A helical minibinder against the delta subunit of ATP synthase

The starting design was a 63-residue minibinder with two helices, set against a helical face of the ATP synthase delta subunit from Gammaproteobacteria. The structures were computed, and every effect on binding was a judgement drawn from a predicted interface, with nothing measured.

Target sequence: MSELTTVARPYARATFELAVDNNNIEAWSEMLFFAAEVVANPTIAAMLSGTKTTQELAAVLINICDDRLDKSGQNLINIMAENGRLSILPHVAQLYAELVTAHNKEVDVIVVSAYALSKKQKDELSKSLEKRLARKVNLNCSIDKALIAGMVITAGDLVIDSTAIGQLNRLSDTLQS

Starting binder: MRRKAKKKKKKRKKYRKIKRIFRELERRREEYEEKGGEDEEEEEELERLMVEVLKALIKAEVA

The predicted pose of the binder on its target:
Amino acid sequence: MSELTTVARPYARATFELAVDNNNIEAWSEMLFFAAEVVANPTIAAMLSGTKTTQELAAVLINICDDRLDKSGQNLINIMAENGRLSILPHVAQLYAELVTAHNKEVDVIVVSAYALSKKQKDELSKSLEKRLARKVNLNCSIDKALIAGMVITAGDLVIDSTAIGQLNRLSDTLQS
Amino acid sequence: MRRKAKKKKKKRKKYRKIKRIFRELERRREEYEEKGGEDEEEEEELERLMVEVLKALIKAEVA
Repeated sequence: MSELTTVARPYARATFELAVDNNNIEAWSEMLFFAAEVVANPTIAAMLSGTKTTQELAAVLINICDDRLDKSGQNLINIMAENGRLSILPHVAQLYAELVTAHNKEVDVIVVSAYALSKKQKDELSKSLEKRLARKVNLNCSIDKALIAGMVITAGDLVIDSTAIGQLNRLSDTLQS
Repeated sequence: MRRKAKKKKKKRKKYRKIKRIFRELERRREEYEEKGGEDEEEEEELERLMVEVLKALIKAEVA
């Protein structure tokens, strides 16, 4: 974990928790993204290492952001300026986005099955996957009769293959060893 | 542009105290890391406190 990530994490966690409490996760995402873009500008980045006071730096950033920041967003900028942390806003925005993905994003699960799944089967599969992944799942089901029987379940990097074709492939690999 | 009228003298003293608390927590964290802090329980406690103090600062109506 980088030293900048460690410094940025309290800011990202604080803003994310407030966003969850106030149910405005998207609004905070937009504010952080915009502020991070402003700080990434080479002219602004040079100014951050210059001779301006923390109060002047905060005022400049808030003025550039204009109506893009609400009161809480402006408070964040002031706090970060006073602690000399304005330059890490891109890291804060990145960590915040990762928290959003972990918290509110359903895991998109692709299910390709040999035959159509009933609503009851989909519900049971969702609950089983939710237990296994410790996440809410969003099933995207499709049919591929070339699988013969069973299904392939894909959730990000995780693949569960219970198809007849998959079983034959695993047997083939075993016989080749 | 936000007006200075959002500042209230009654709340400014409390706000400054909370800001000082956050700086102290950052200092404690840096000192802990310099000493090779491998106690995950203490690291998590410090971060939890920093998060709570930042939440209070961000919500404040006097900034």

The binder's second helix laid M50, V51, L54, L57 and I58 along a largely nonpolar stretch of the target that included P10, Y11, A14, L18, W28, L76 and I79. Beside them, binder E47, R48 and K55 formed salt bridges with target R9, R13, E17 and D21. The first helix contributed F22, against target Y11 and N83, along with polar contacts from K19, E26 and R29.

All substitutions were in the binder. Each variant was made from the reference, the best design so far, and its substitutions were kept only if it was predicted to bind better.

The first variant was R2G + L54R. Binder R2 had no stable contact, while L54, in the second helix, rested on target P10, Y11 and A14. The variant was predicted to bind worse. The arginine kept P10 and Y11 but lost A14, and contacts between the first helix and target T6, Y11 and R85 disappeared. A charge in this nonpolar patch was the likely cause.

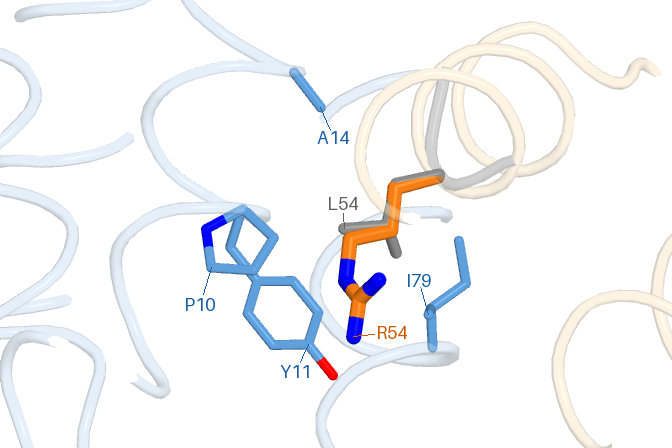
L54R beside target P10, Y11, A14 and I79, with the old side chain in gray, the new one in orange and target residues in blue. Each close-up shows one of several predicted models, with close polar atoms joined by dashes; the discussion ignores those that don't recur across predictions.

I21R + R23Q changed the first helix, where I21 made no lasting contact and R23 grazed target E82 and N83. In silico, the pair did not appreciably alter affinity. R21 stayed clear of the target and Q23 only brushed N83, suggesting that neither position bore much load.

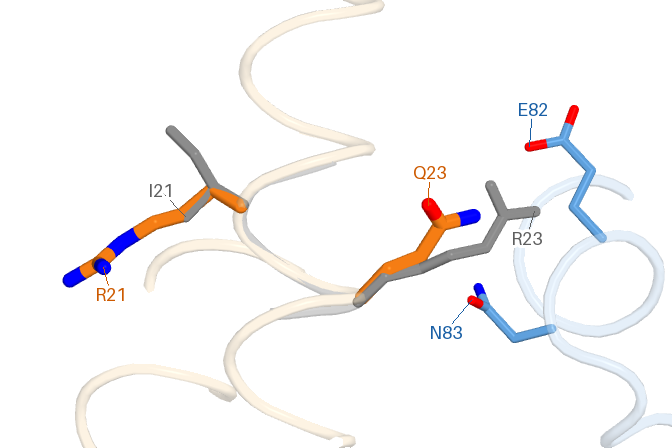
I21R and R23Q, with target E82 and N83.

M1T + L54W replaced the free N-terminal residue and the leucine lying on target P10, Y11 and A14. The modelled interaction was severely undermined. The tryptophan left P10, reached target L76, I79 and M80, and hydrogen-bonded to T15, but binder K55 lost target L18 and binder I58 lost target L76. The large ring probably gained its contacts by displacing its neighbours.

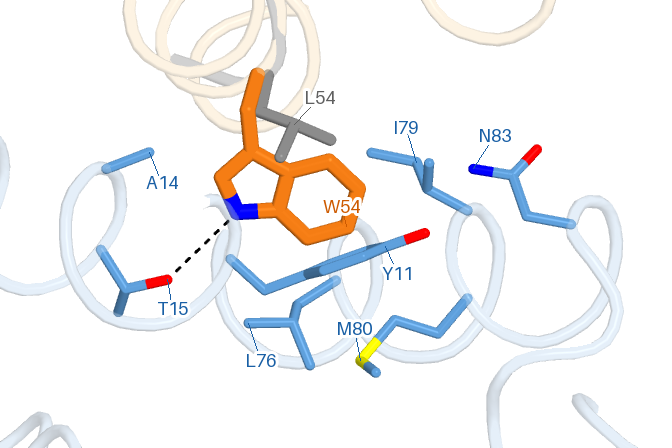
L54W among target Y11, A14, T15, L76, I79, M80 and N83.

In K6Q + K19R, both in the first helix, K6 had no regular partner and K19 lay against target E82 in a salt bridge. Predicted binding was essentially unchanged. R19 made the same contacts, so either long, positive side chain seemed to suit the glutamate.

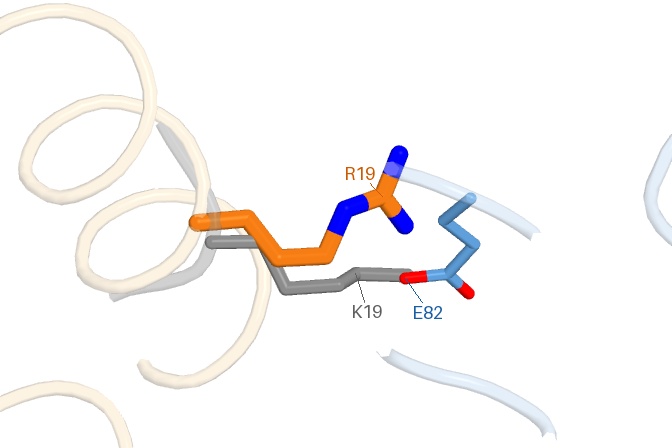
K19R with target E82.

K6D + R29Y again changed the unengaged K6, along with an arginine that leaned on target T6, hydrogen-bonded to its backbone and sat near the like charge of target R9. The variant probably bound about as well as the reference, by prediction. Y29 lay against T6 and P10 and hydrogen-bonded to R9, while binder E33 gained contact with T6 and binder E47 lost P10. Gains and losses may have cancelled.

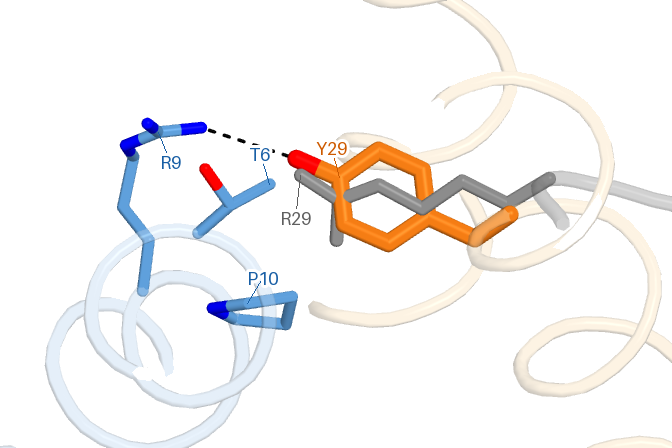
R29Y with target T6, R9 and P10.

K7E + R23Q reversed a charge that had no target partner and revisited the arginine skimming target E82 and N83. The calculation indicated no real shift in affinity. This time Q23 hydrogen-bonded to N83, but such a bond at the rim, competing with water, may be worth little.

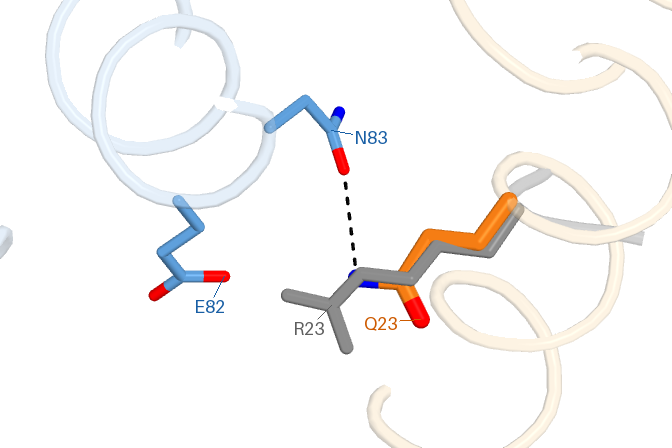
R23Q with target E82 and N83.

F22Y + R23T altered the ring seated on target Y11 and N83 and its lightly engaged neighbour. The computed interaction was preserved. Y22 held both contacts and T23 just grazed N83, so the site apparently had room for an added hydroxyl.

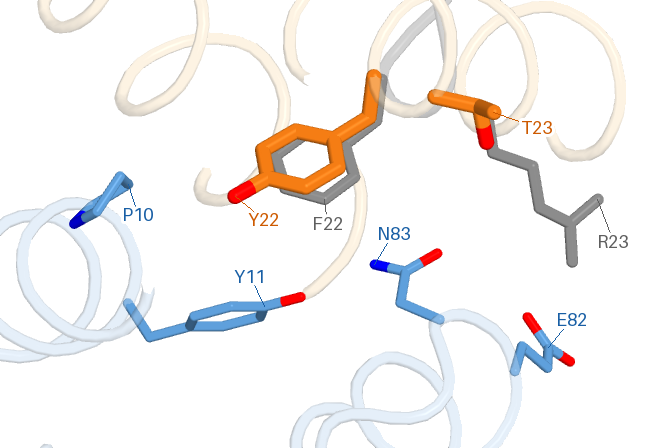
F22Y and R23T, with target P10, Y11, E82 and N83.

K6G + K19R removed the free K6 side chain and again replaced the lysine paired with target E82. Binding was predicted to stay much as it was. R19 once more maintained the salt bridge, and G6 was presumably too remote from the interface for its weak helix preference to matter.

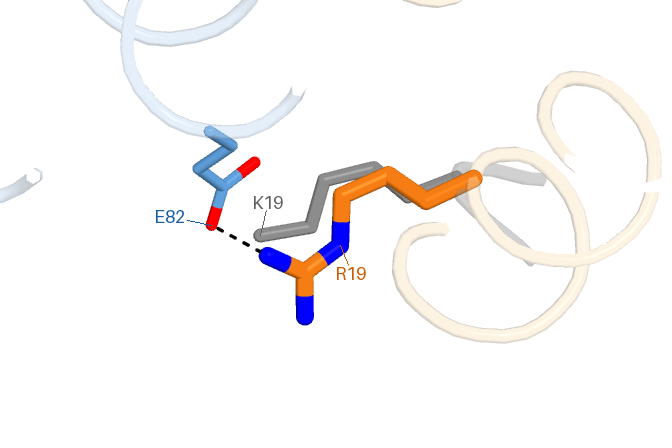
K19R beside target E82.

M50R + V51M changed adjacent residues of the second helix, M50 on target P10 and V51 on target P10, R13 and A14. The variant was predicted to bind far worse. No reliable bound arrangement emerged, so its contacts could not be read. Arginine may have been repelled by target R9 and R13, or methionine may have been too long for the valine's place.

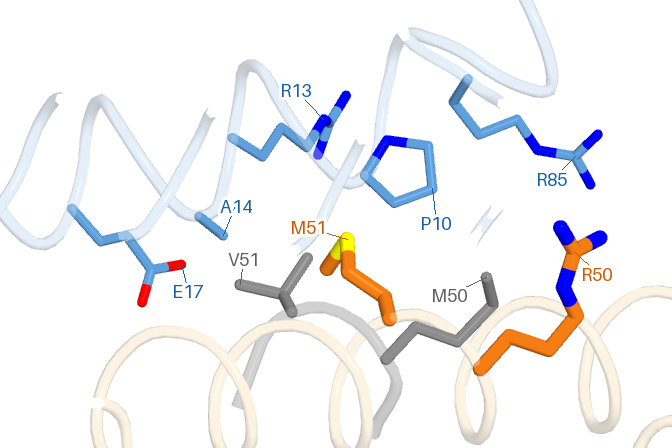
M50R and V51M, with target P10, R13, A14, E17 and R85.

F22Y + M50E replaced the ring on target Y11 and N83 and the methionine on target P10. In silico, affinity was about the same. Y22 now hydrogen-bonded to target Y11 and R85, and E50 still lay on P10, although binder R29 lost T6 and binder E47 lost P10. Position 50 could thus accept a negative charge, perhaps because the target nearby was positive.

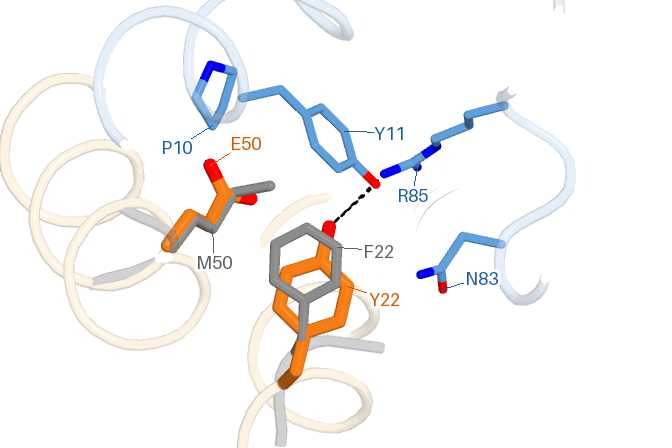
F22Y and M50E, with target P10, Y11, N83 and R85.

V51Q + I58Y changed the valine on target P10, R13 and A14 and the isoleucine nestled among target L18, W28, S72 and L76. The modelled interaction was weakened. Q51 kept the valine's contacts and hydrogen-bonded to target E17, while binder R48 lost its salt bridge to that residue. Y58 left W28 and hydrogen-bonded to T15 and the Y11 backbone of the target. The new bonds probably did not repay the burial of larger, more polar groups, though either substitution could have been responsible.

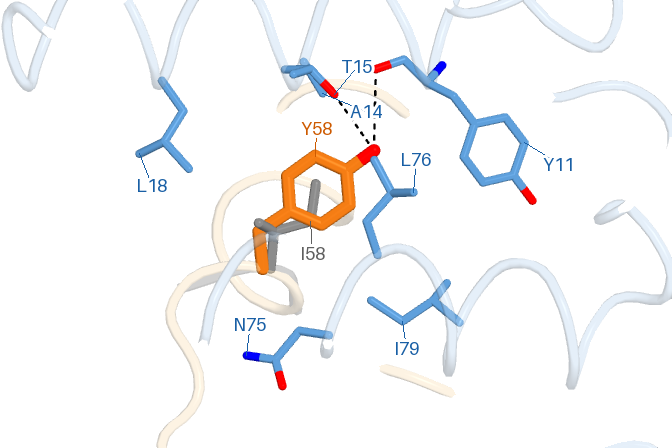
I58Y among target Y11, A14, T15, L18, N75, L76 and I79.

R2L + R48N replaced the unengaged R2 and a second-helix arginine that paired with target E17 but lay close to target R13. Predicted binding was left essentially unchanged. N48 gave up the salt bridge and hydrogen-bonded to R13. Losing an attraction and a repulsion together plausibly came out even.

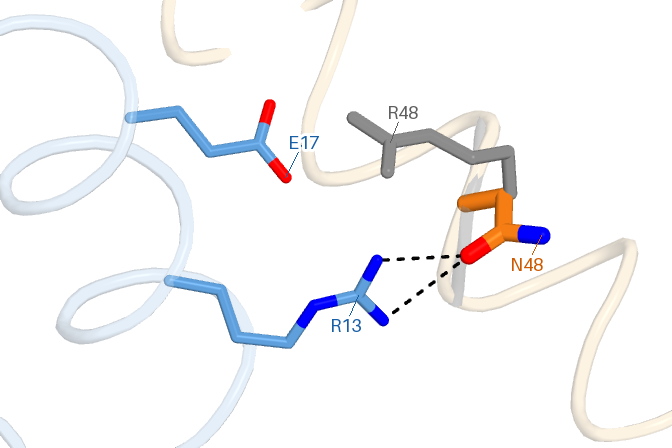
R48N with target R13 and E17.

K6Y + Y15D changed two first-helix residues, the free K6 and a tyrosine that just reached target I79. The variant was expected to bind worse. Neither new residue held the target, though binder E43 gained a salt bridge to target R9. The contacts explained little. Since position 6 had tolerated other changes, Y15D was the likelier cause, perhaps because aspartate favors helices poorly.

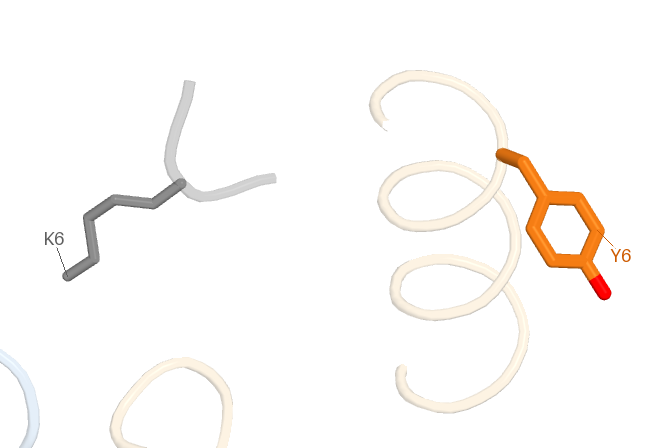
K6Y, with the old binder laid onto the new pose and no target residue close enough to be drawn.

K19L + L54F replaced the lysine paired with target E82 and the leucine on target P10, Y11 and A14. In silico, the pair lowered affinity. L19 still touched E82 but could form no salt bridge. F54 left P10 for target L76 and I79, and binder I58 lost L76, as it had with tryptophan. New contacts from binder Y15 to target I79 and binder R23 to target N83 did not compensate. Crowding, the lost charge pair or both could have been the cause.

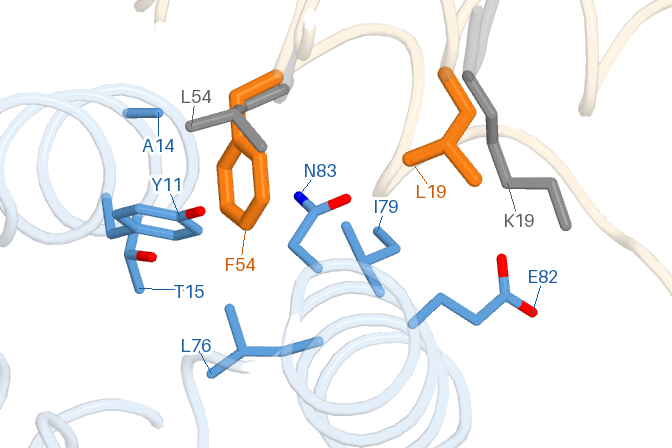
K19L and L54F, with target Y11, A14, T15, L76, I79, E82 and N83.

E26F + L54K changed the first-helix glutamate that paired with target R85, together with the same leucine over target P10, Y11 and A14. The predicted interaction was badly undermined, and the model could not place the binder with confidence. Removing a salt bridge while putting a charge into the nonpolar patch probably explained this, though the two effects could not be separated.

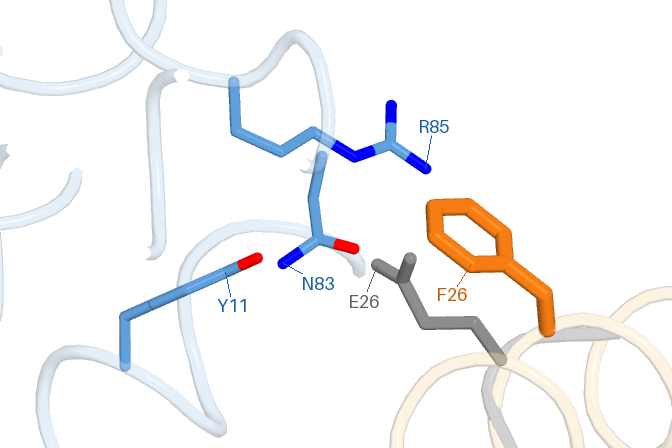
E26F with target Y11, N83 and R85, the variant laid onto the earlier design's pose.

R2E + F22V reversed the charge of the free R2 and replaced the ring on target Y11 and N83. Computed binding was greatly weakened. V22 lost Y11 and scarcely reached N83, and binder R29 came away from target T6. As tyrosine had been tolerated here, the first helix seemed to need a large ring to seat it.

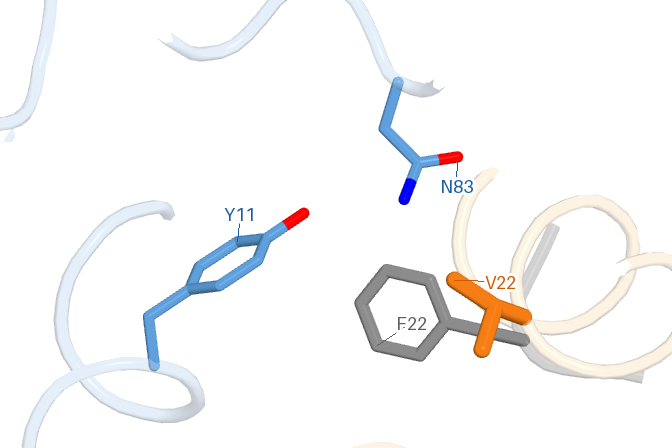
F22V with target Y11 and N83.

I58H + A60H changed the isoleucine among target L18, W28, S72 and L76 and the loop alanine just beyond it, both of which made backbone hydrogen bonds to target N75. The variant was predicted to bind worse. H58 added a side-chain bond to N75 but lost L76, H60 disengaged, and binder K55 lost its salt bridge to target D21. Binder Y15 and E61 picked up target E82 and N75, respectively. Like tyrosine, histidine may have suited this pocket less well than a branched hydrocarbon.

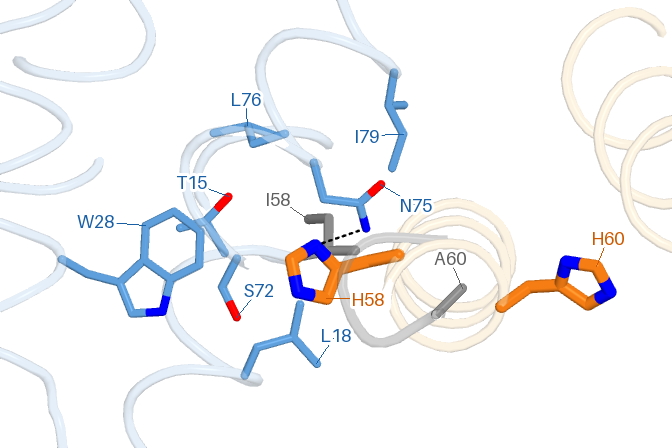
I58H and A60H, with target T15, L18, W28, S72, N75, L76 and I79.

E33R + K59Q replaced a first-helix glutamate that grazed target T6 and a second-helix lysine resting on target L18. In silico, the pair raised affinity, and it became the reference. R33 settled against T6, and Q59 retained L18. Closer contact with T6 or a neutral side chain beside the leucine may have helped, but neither substitution was tested alone.

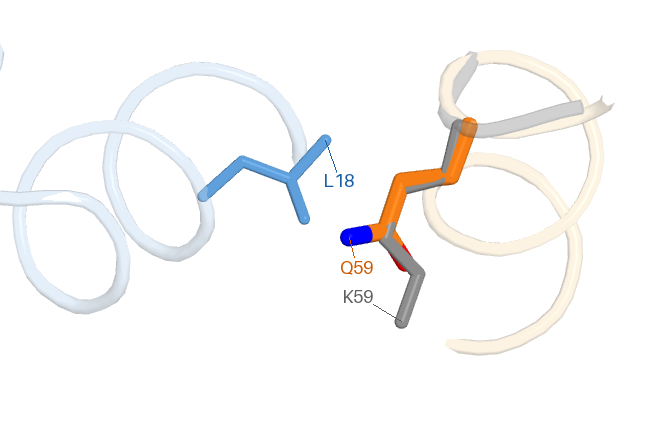
K59Q with target L18.

I18L + E42I, made on that new reference, changed one residue in each helix, neither in steady contact with the target. Predicted binding improved, and both substitutions were kept. The new residues also stayed off the target, and binder R33 lost its contact with T6, so the interface offered no clear explanation. An effect on the binder's own fold was possible.

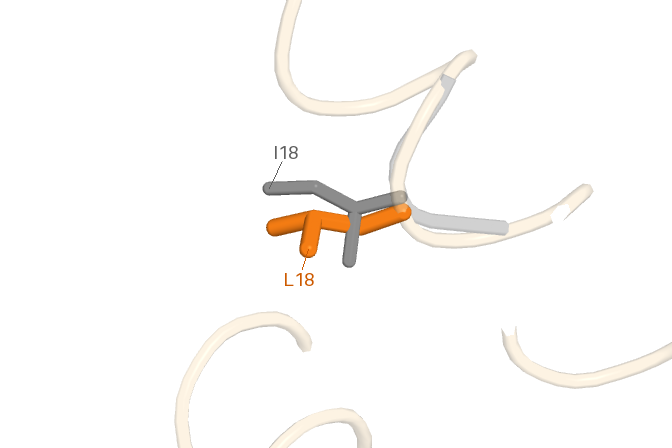
I18L, with no target residue close enough to be drawn.

The best design was therefore I18L + E33R + E42I + K59Q, with a confidently modelled interface and better predicted binding than the start. It retained the original nonpolar core and also showed a salt bridge from binder E44 to target R13 and a backbone hydrogen bond from binder V62 to target K71.

Final binder: MRRKAKKKKKKRKKYRKLKRIFRELERRREEYREKGGEDEEIEEELERLMVEVLKALIQAEVA

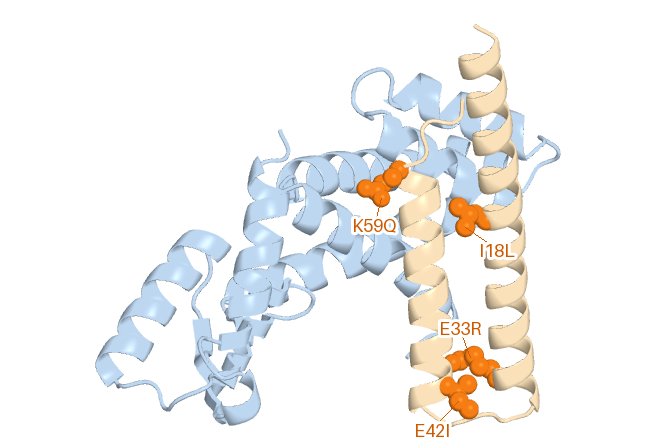
The whole final complex, with the target in pale blue, the binder in pale orange and side chains that differ from the start as orange spheres.

For this target, the predictions favored moderately sized aliphatic residues along the binder's second helix: valine at 51 over target P10, R13 and A14, leucine at 54 over P10, Y11 and A14, and isoleucine at 58 among L18, W28 and L76. In the first helix they favored phenylalanine or tyrosine at 22, against target Y11 and N83. Around this core, the favored designs kept lysine or arginine at 19 for target E82, E26 for target R85, E47 for target R9 and R13, and K55 for target E17 and D21, although the last two pairings were never tested by substitution. Binder positions 23, 29 and 48 were permissive, and 50 accepted glutamate.

Because substitutions came in pairs, single assignments remained inferences. The predictions nonetheless argued against positive or aromatic residues at 54, polar rings at 58, larger side chains at 51 and a small one at 22. Extra contacts did not make up for a disturbed core, and the predicted gains came from changes at the rim or away from the interface that left the core intact.